The target, a DUF2218 domain-containing protein from Paracoccus: MQEQSLRTGRFETPNAAKYVTQLCKHFGHKVPASIEGNRGQVTFAIGAAVMVADDAALTVTLSGSDAEALAQMQQTIDDHLQRFAFREDFSGMTWGAAT

The starting design, an 84-residue minibinder: PEEAAEKLLEALENNKGYEKFLYEQIMELEENPGEEALEIAEKLLKVIKKYVKKLSKTSPDSEKYDFLRDMVDEFEEIIEELKQ

Here is the predicted structure of the unmutated complex.
Amino acid sequence: MQEQSLRTGRFETPNAAKYVTQLCKHFGHKVPASIEGNRGQVTFAIGAAVMVADDAALTVTLSGSDAEALAQMQQTIDDHLQRFAFREDFSGMTWGAAT
Amino acid sequence: PEEAAEKLLEALENNKGYEKFLYEQIMELEENPGEEALEIAEKLLKVIKKYVKKLSKTSPDSEKYDFLRDMVDEFEEIIEELKQ
């Protein structure tokens, strides 16, 4: 199928670039991952995540074939950010609706 | 510095409390930078790397290995910042 659903999450933080690096390094041990500048990409078996950092926020855009795949990847990202963002009060990204 | 390394080693041997201990150490090192903090960070990193090497051979799929590998990256960054 050529059609993919997208879902975008946002975490307001001054540390977004660090989190892109941490996420890509962590997942890159098991799945394809790359970083260029302030942008990272991870390819999961069930979809993909594109991560972008600026001075204000981390934005993660997920692509997957259905709502279950998107929900699974959302949970995966939130679980890992929970570990990496131990210096902050992280309680999950603000995830938007699938588009 | 030796006391922090000994406490980490004990937590790793008991397989309990090393995550919380390391998070607390990172925050303390960043709050109180200086020559002593650098020495502590380097000794902690040495213990972490020893365990990562051991676990890479015996338990490479473990969450302990996964966590400690991430901690190598954290401490290397902290040490670089402390040297500036």

The site on the target was largely helical and rich in positive charge. Lys18, Gln22, Lys25, His26, His29 and Lys30 formed one stretch, while Gln82, Arg83 and Phe84 led into a loop bearing Phe86 and Arg87.

From the binder's helix 2, Tyr23, Ile26 and Met27 gathered around target Phe86, and Glu30 formed a salt bridge with target Arg87. From helix 4, Asp66 and Asp70 paired with target Arg83, and Asp70 also hydrogen-bonded to target His26 and lay against Phe84. Binder Arg69 rested on target His29 and hydrogen-bonded to it. Binder Glu74 reached target Lys18, Gln22 and Arg87, and binder Glu77 also paired with that lysine.

All structures and outcomes here were computed, and none was measured in an experiment. Each variant was compared with the parent sequence, the best design up to that point, and all substitutions were in the binder.

The variant p.Glu30Asp/p.Glu74Lys/p.Glu77Arg greatly underperformed in silico. The original glutamates had paired with target Lys18 and Arg87, whereas the variant could not be placed reliably on the target. Putting positive side chains opposite a positive surface probably caused repulsion, although the shortening at binder position 30 may also have mattered.

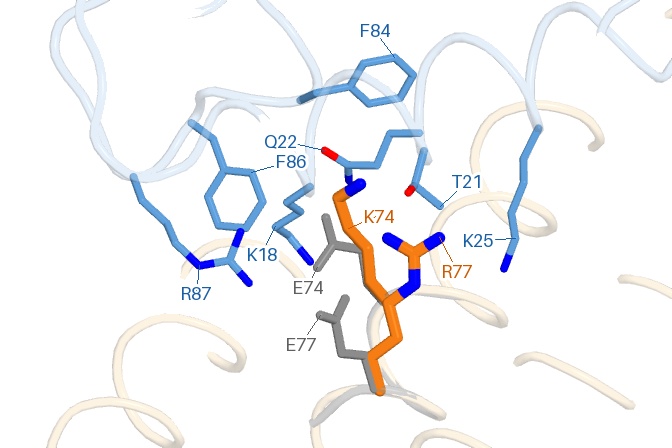
The substitutions p.Glu74Lys/p.Glu77Arg are laid onto the parent's pose near target Lys18, Gln22 and Arg87, with old side chains gray, new ones orange and target residues blue. Dashes in these pictures mark polar contacts in a single prediction; the text goes by what most predictions agree on, which may be fewer bonds.

With p.Asn15Gly/p.Tyr23Phe/p.Met27Ala, the modelled interface deteriorated. Binder Phe23 kept the tyrosine's contact with target Phe86 and, along with binder Phe67, now met target Arg83. Ala27, however, lost the methionine's hold on Phe86, a loss of nonpolar packing that may have outweighed those gains. Binder loop position 15 had no stable contact in either form.

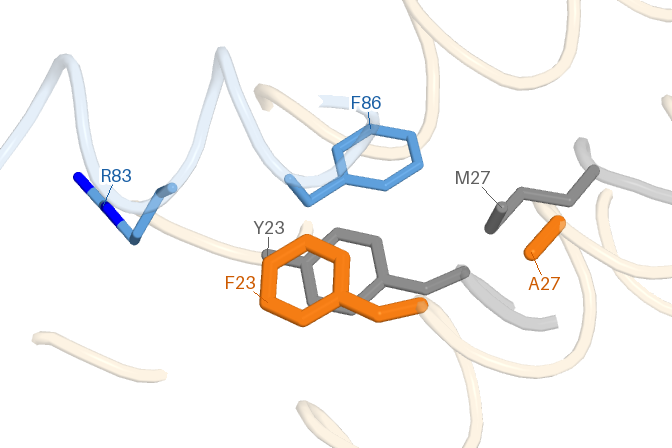
The substitutions p.Tyr23Phe/p.Met27Ala are shown beside target Arg83 and Phe86.

Introducing p.Ile26Leu/p.Met27Leu/p.Glu74Val left performance in silico essentially unchanged. Binder Leu26 still lay against target Phe86, while Leu27 only grazed it. Val74 traded the glutamate's polar bonds for packing against target Phe84 and Phe86, and further packing appeared at target Arg83 and Arg87. These gains may have offset the lost salt bridges, but the parent sequence stayed in place.

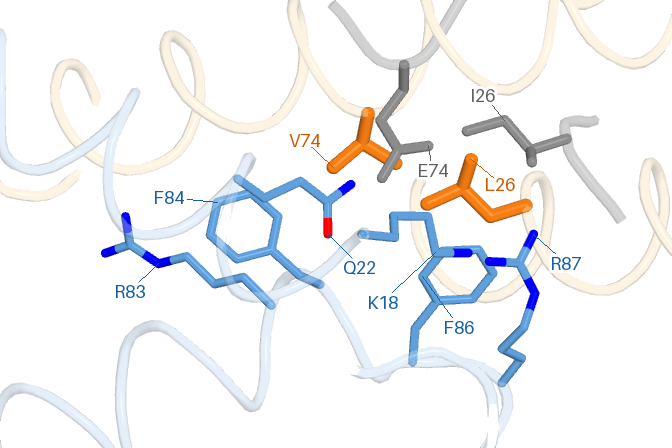
The substitutions p.Ile26Leu/p.Glu74Val appear with target Lys18, Phe84, Phe86 and Arg87.

Under p.Met27Trp/p.Glu74Arg/p.Glu77Arg, the modelled interface deteriorated severely. No dependable binding arrangement emerged. Arginines had replaced the acids facing target Lys18 and Arg87, again suggesting repulsion, though a bulky tryptophan beside target Phe86 could have contributed.

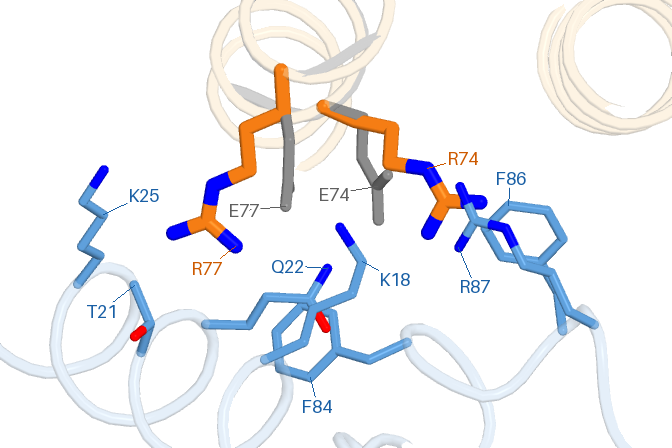
The substitutions p.Glu74Arg/p.Glu77Arg are superimposed on the parent's pose near target Lys18, Lys25 and Arg87.

The variant p.Tyr23Lys/p.Met27Leu/p.Ile78Val outperformed the starting design in silico and became the parent sequence. Binder Lys23 lay against target Phe86 as the tyrosine had; a lysine's long hydrocarbon stem can serve as a packing surface. Leu27 touched both target Phe86 and Arg87, where methionine had met only the ring, and Val78 brushed Arg87, where isoleucine had made no lasting contact. The broader packing plausibly helped, but no single substitution could be credited.

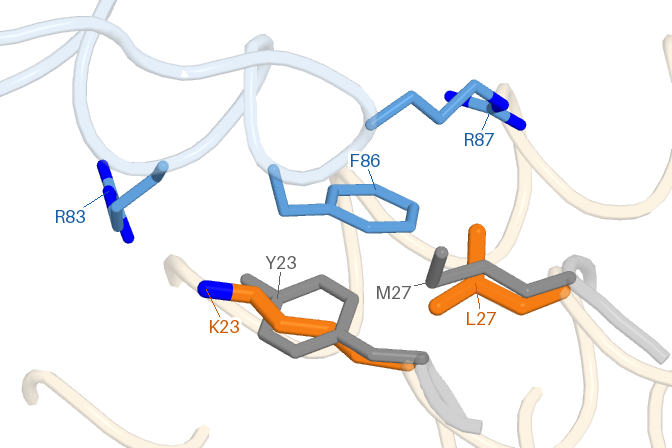
The substitutions p.Tyr23Lys/p.Met27Leu are shown with target Arg83, Phe86 and Arg87.

On its own, p.Leu27Ala made the modelled interface deteriorate sharply. Alanine gave up the leucine's contacts with target Phe86 and Arg87. Elsewhere, binder Glu74 lost its salt bridge to target Lys18, while binder Glu77 settled against that lysine. This isolated change suggested that position 27 needed enough nonpolar bulk to reach the target loop.

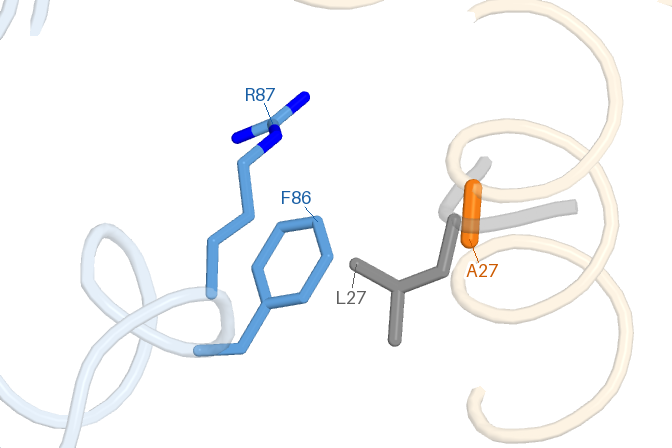
The substitution p.Leu27Ala is shown opposite target Phe86 and Arg87.

Next, p.Ile26Phe/p.Asp73Asn/p.Glu74Ser underperformed in silico by a wide margin. In the parent sequence, Ile26 had met target Phe86, Asp73 had skimmed target Lys25, and Glu74 had bonded to target Lys18, Gln22 and Arg87. The variant's placement was too uncertain to read contacts from. Removing negative charge was one likely cause, and crowding by the new ring was another possibility.

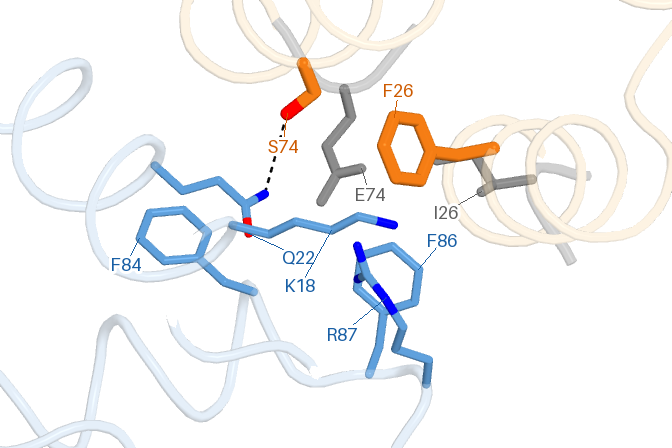
The substitutions p.Ile26Phe/p.Glu74Ser appear near target Lys18, Gln22, Phe86 and Arg87.

With p.Glu2Ser/p.Lys16Glu/p.Glu42Gln, the modelled interface improved, and all three substitutions were carried forward. Binder positions 2 and 16 lay in loops and position 42 in helix 3, and none held the target before or after. Binder Lys23 gained packing against target Arg83, but the contacts did not reveal how these substitutions helped.

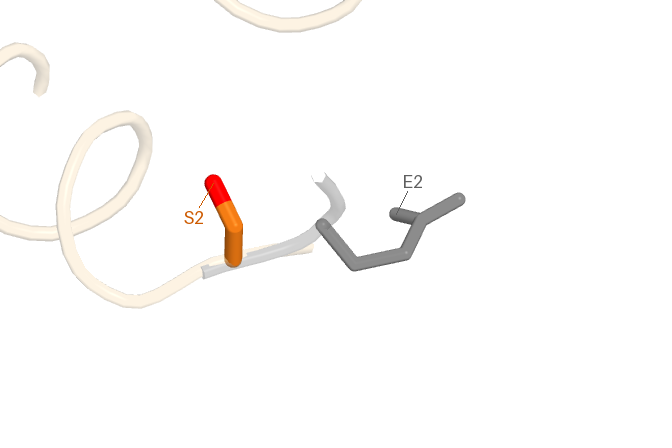
The substitution p.Glu2Ser is shown with no target residue close enough to draw.

The single substitution p.Glu74Ala greatly underperformed the new parent sequence in silico. Glutamate had hydrogen-bonded to target Gln22 and formed a salt bridge with Arg87, whereas alanine engaged nothing consistently. Unlike the earlier valine, it offered no packing in exchange, which may explain why the loss was so costly.

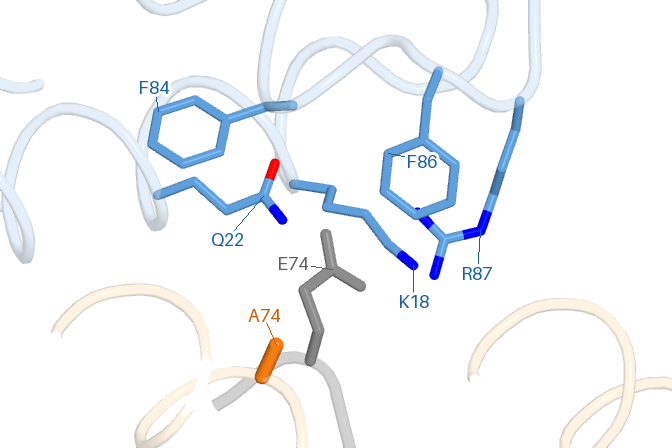
The substitution p.Glu74Ala is shown among target Lys18, Gln22, Phe84 and Arg87.

Under p.Glu19Arg/p.Leu27Lys/p.Arg69Lys, the modelled interface deteriorated markedly. Binder position 19, previously out of contact, now brought a positive charge close to target Arg83. Lys27 kept contact with target Phe86 but not Arg87, and Lys69 only grazed target His29, on which arginine had rested. Binder Lys23 also lost its packing against Arg83. Repulsion and thinner packing probably acted together.

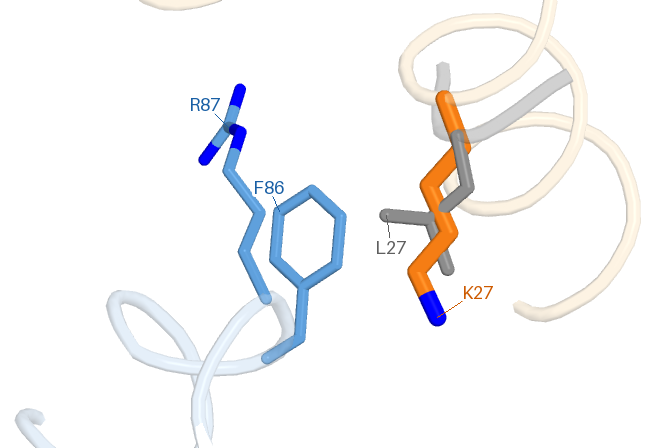
The substitution p.Leu27Lys appears beside target Phe86 and Arg87.

The combination p.Ile26Glu/p.Leu27Trp/p.Glu30Trp underperformed heavily in silico. It yielded no trustworthy complex, so any explanation rested on the old contacts. A charge had replaced nonpolar Ile26 beside target Phe86, the acid pairing with target Arg87 was gone, and two large rings may have overfilled the space along that loop.

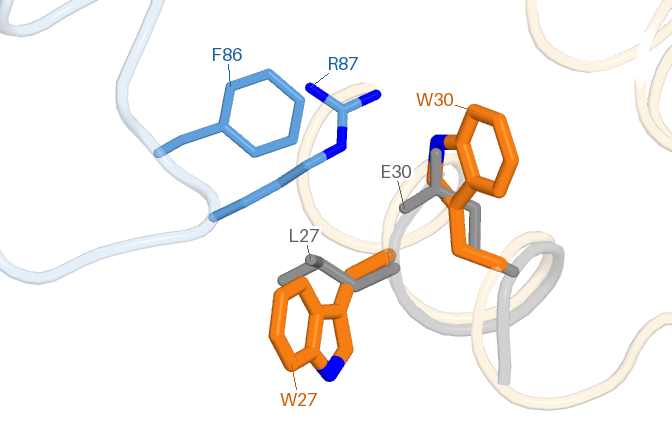
The substitutions p.Leu27Trp/p.Glu30Trp are laid onto the parent's pose by target Phe86 and Arg87.

After p.Glu19Lys/p.Leu27Met/p.Val78Phe, the modelled interface deteriorated. Binder Met27 preserved the leucine's contacts with target Phe86 and Arg87, and position 19 remained disengaged. Phe78 lost the valine's light touch on Arg87, and binder Lys23 no longer lay against target Arg83. These modest shifts did not clearly identify a cause.

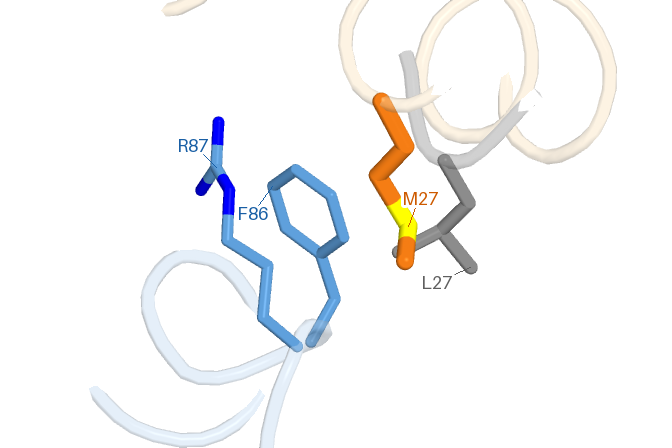
The substitution p.Leu27Met is shown with target Phe86 and Arg87.

Tested alone, p.Lys54Tyr outperformed the parent sequence in silico and was carried forward. Neither lysine nor tyrosine at this helix 3 position made a stable contact with the target, so the contacts left the gain unexplained. Removing a positive charge might have suited the basic site, or tyrosine might have steadied the binder's fold.

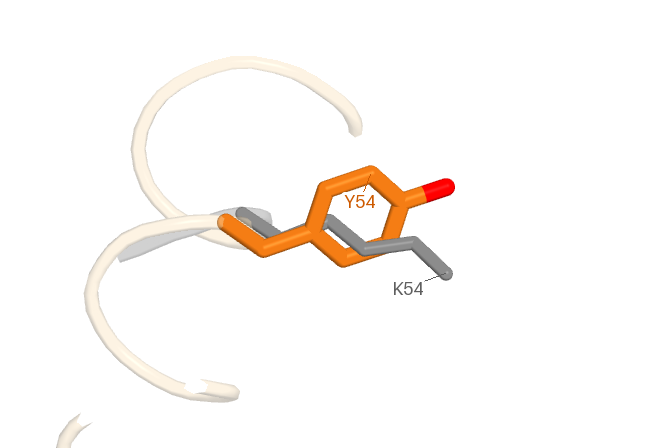
The substitution p.Lys54Tyr is shown without target residues, as none lies nearby.

For p.Glu30Lys/p.Asp66Asn/p.Arg69Ile, the modelled interface deteriorated steeply. In the parent sequence, Glu30 had paired with target Arg87, Asp66 with target Lys30 and Arg83, and Arg69 had hydrogen-bonded to target His29. The variant found no well-defined position on the target. Reversing one acid's charge, neutralizing another and removing a hydrogen-bond donor presumably undermined both contacting helices at once.

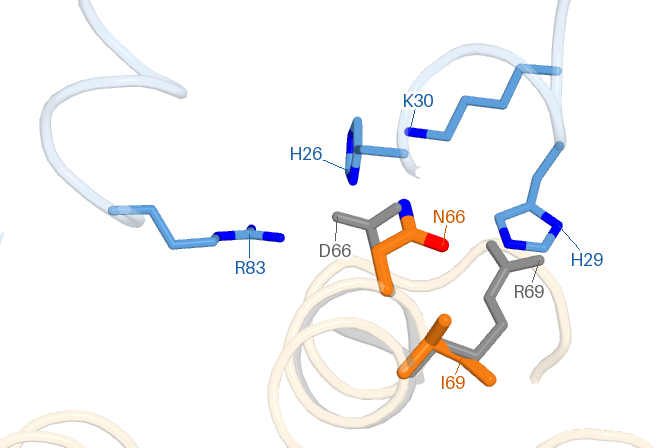
The substitutions p.Asp66Asn/p.Arg69Ile are overlaid on the parent's pose near target His26, His29, Lys30 and Arg83.

In silico, p.Lys23Gln/p.Leu27Pro/p.Glu77Pro underperformed severely. Binder Gln23 and Pro27 still met target Phe86 but lost their predecessors' contacts with target Arg83 and Arg87, respectively. Pro77 gave up the salt bridge to target Lys18. Proline also lacks the backbone hydrogen that helices use for bonding, so it may have strained binder helices 2 and 4.

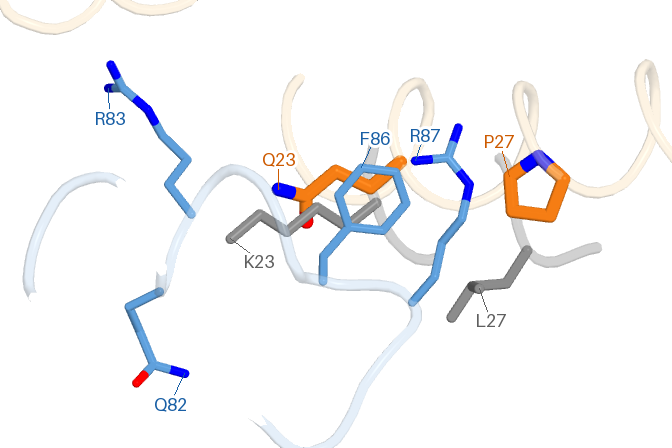
The substitutions p.Lys23Gln/p.Leu27Pro appear with target Gln82, Arg83, Phe86 and Arg87.

The variant p.Lys23Phe/p.Glu74Arg/p.Glu77Asp greatly underperformed in silico, and its orientation on the target was uncertain. Binder Lys23 had lain against target Arg83 and Phe86, Glu74 had bonded to target Gln22 and Arg87, and Glu77 had paired with target Lys18. The new arginine probably repelled Arg87, while the shorter aspartate may have fallen short of Lys18. The phenylalanine's share could not be separated.

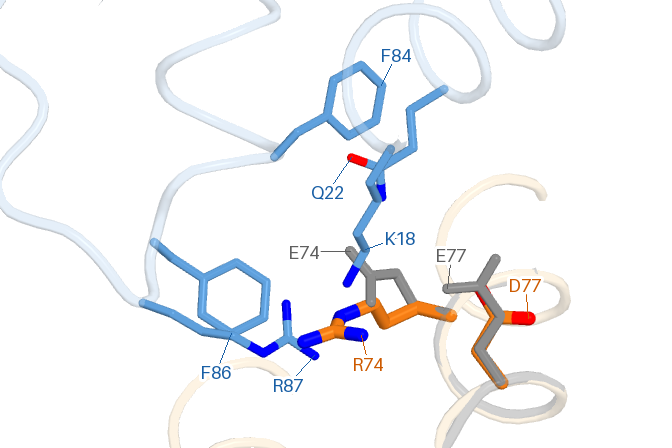
The substitutions p.Glu74Arg/p.Glu77Asp are laid onto the parent's pose near target Lys18, Gln22 and Arg87.

With p.Ile26Tyr/p.Arg69Met/p.Asp70Phe, the modelled interface deteriorated greatly. Binder Tyr26 kept contact with target Phe86 and added packing and a hydrogen bond to Arg87, while Met69 let go of target His29. Phe70 lay against target Arg83, Phe84 and Phe86 but lacked the aspartate's bonds to His26 and Arg83. Binder Asp66 also lost its salt bridge to target Arg83 and came to rest on His26. Extra packing apparently could not replace this polar network.

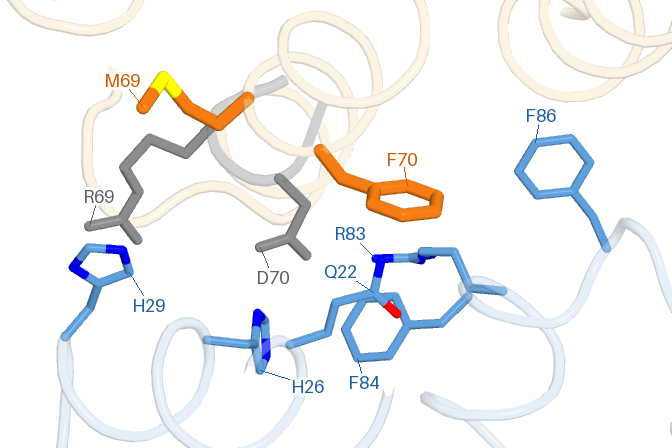
The substitutions p.Arg69Met/p.Asp70Phe are shown with target His26, His29, Arg83 and Phe84.

Applied to the parent sequence that now carried Tyr54, p.Glu74Ala underperformed in silico, though less severely than before. Alanine again surrendered the bonds to target Gln22 and Arg87 and made no lasting contact of its own. The contacts did not explain the smaller penalty.

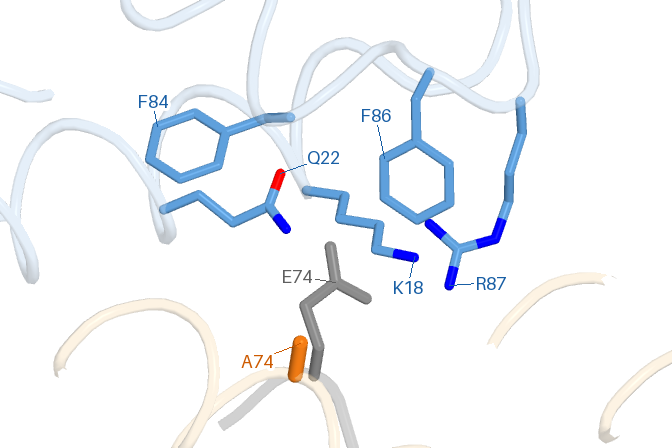
The substitution p.Glu74Ala appears with target Lys18, Gln22, Phe86 and Arg87.

Introducing p.Glu19Thr/p.Leu27Gln/p.Asp70Glu made the modelled interface deteriorate sharply, leaving no reliable complex. Binder Glu19 had made no stable contact, but Leu27 had rested on target Phe86 and Arg87, and Asp70 had fitted among target His26, Arg83 and Phe84. Polar glutamine may have suited the aromatic ring poorly, and glutamate, despite keeping the charge, may have been too long for the aspartate's place.

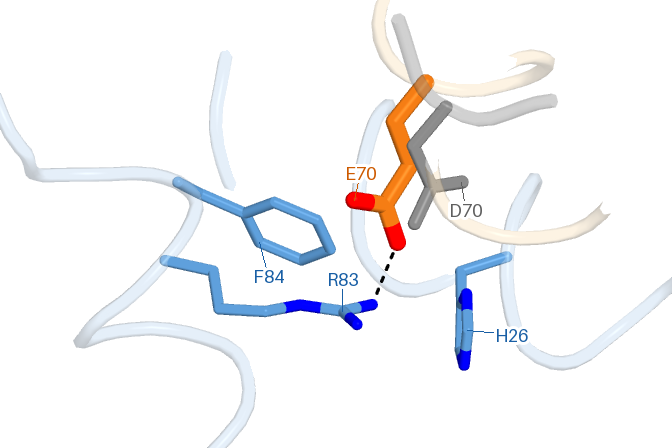
The substitution p.Asp70Glu is shown among target His26, Arg83 and Phe84.

The best design overall carried p.Glu2Ser/p.Lys16Glu/p.Tyr23Lys/p.Met27Leu/p.Glu42Gln/p.Lys54Tyr/p.Ile78Val. It far outperformed the starting design in silico, and its interface was predicted with confidence.

Its sequence: PSEAAEKLLEALENNEGYEKFLKEQILELEENPGEEALEIAQKLLKVIKKYVKYLSKTSPDSEKYDFLRDMVDEFEEVIEELKQ

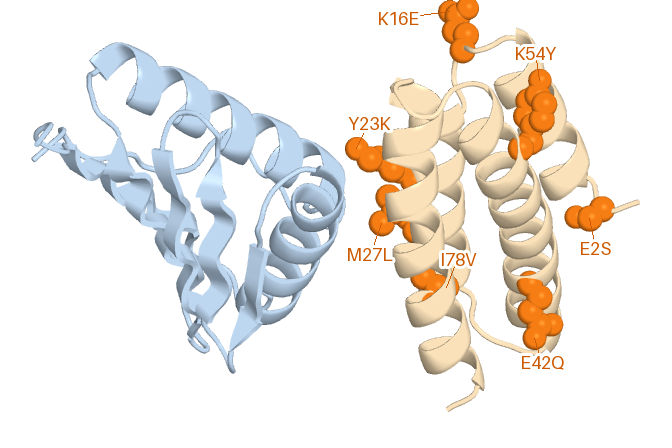
The whole final complex is shown with the target pale blue, the binder pale orange and the side chains that differ from the start as orange spheres.

Against this target, the predictions favored an acidic binder face beside a compact packing patch. On binder helix 4, Asp66 paired with target Lys30 and Arg83, Asp70 bonded to target His26 and Arg83, Glu74 to target Gln22 and Arg87, and Glu77 to target Lys18. Binder Arg69 was the positive exception, resting on target His29, while binder Phe67 and Asp73 lay against target Arg83 and Lys25, respectively. On binder helix 2, Lys23, Ile26 and Leu27 surrounded target Phe86, and Glu30 paired with target Arg87.

Single substitutions gave the clearest support to a medium-sized nonpolar side chain at binder position 27 and glutamate at 74, although valine at 74 was tolerated in one combination. Changes away from the interface also helped, for reasons the contacts did not show. The predictions disfavored alanine at 27 or 74, as well as combinations that placed positive charge at binder positions 30, 74 or 77, altered Asp70, put large rings at 26 or 27, made 27 polar, or introduced proline into the contacting helices.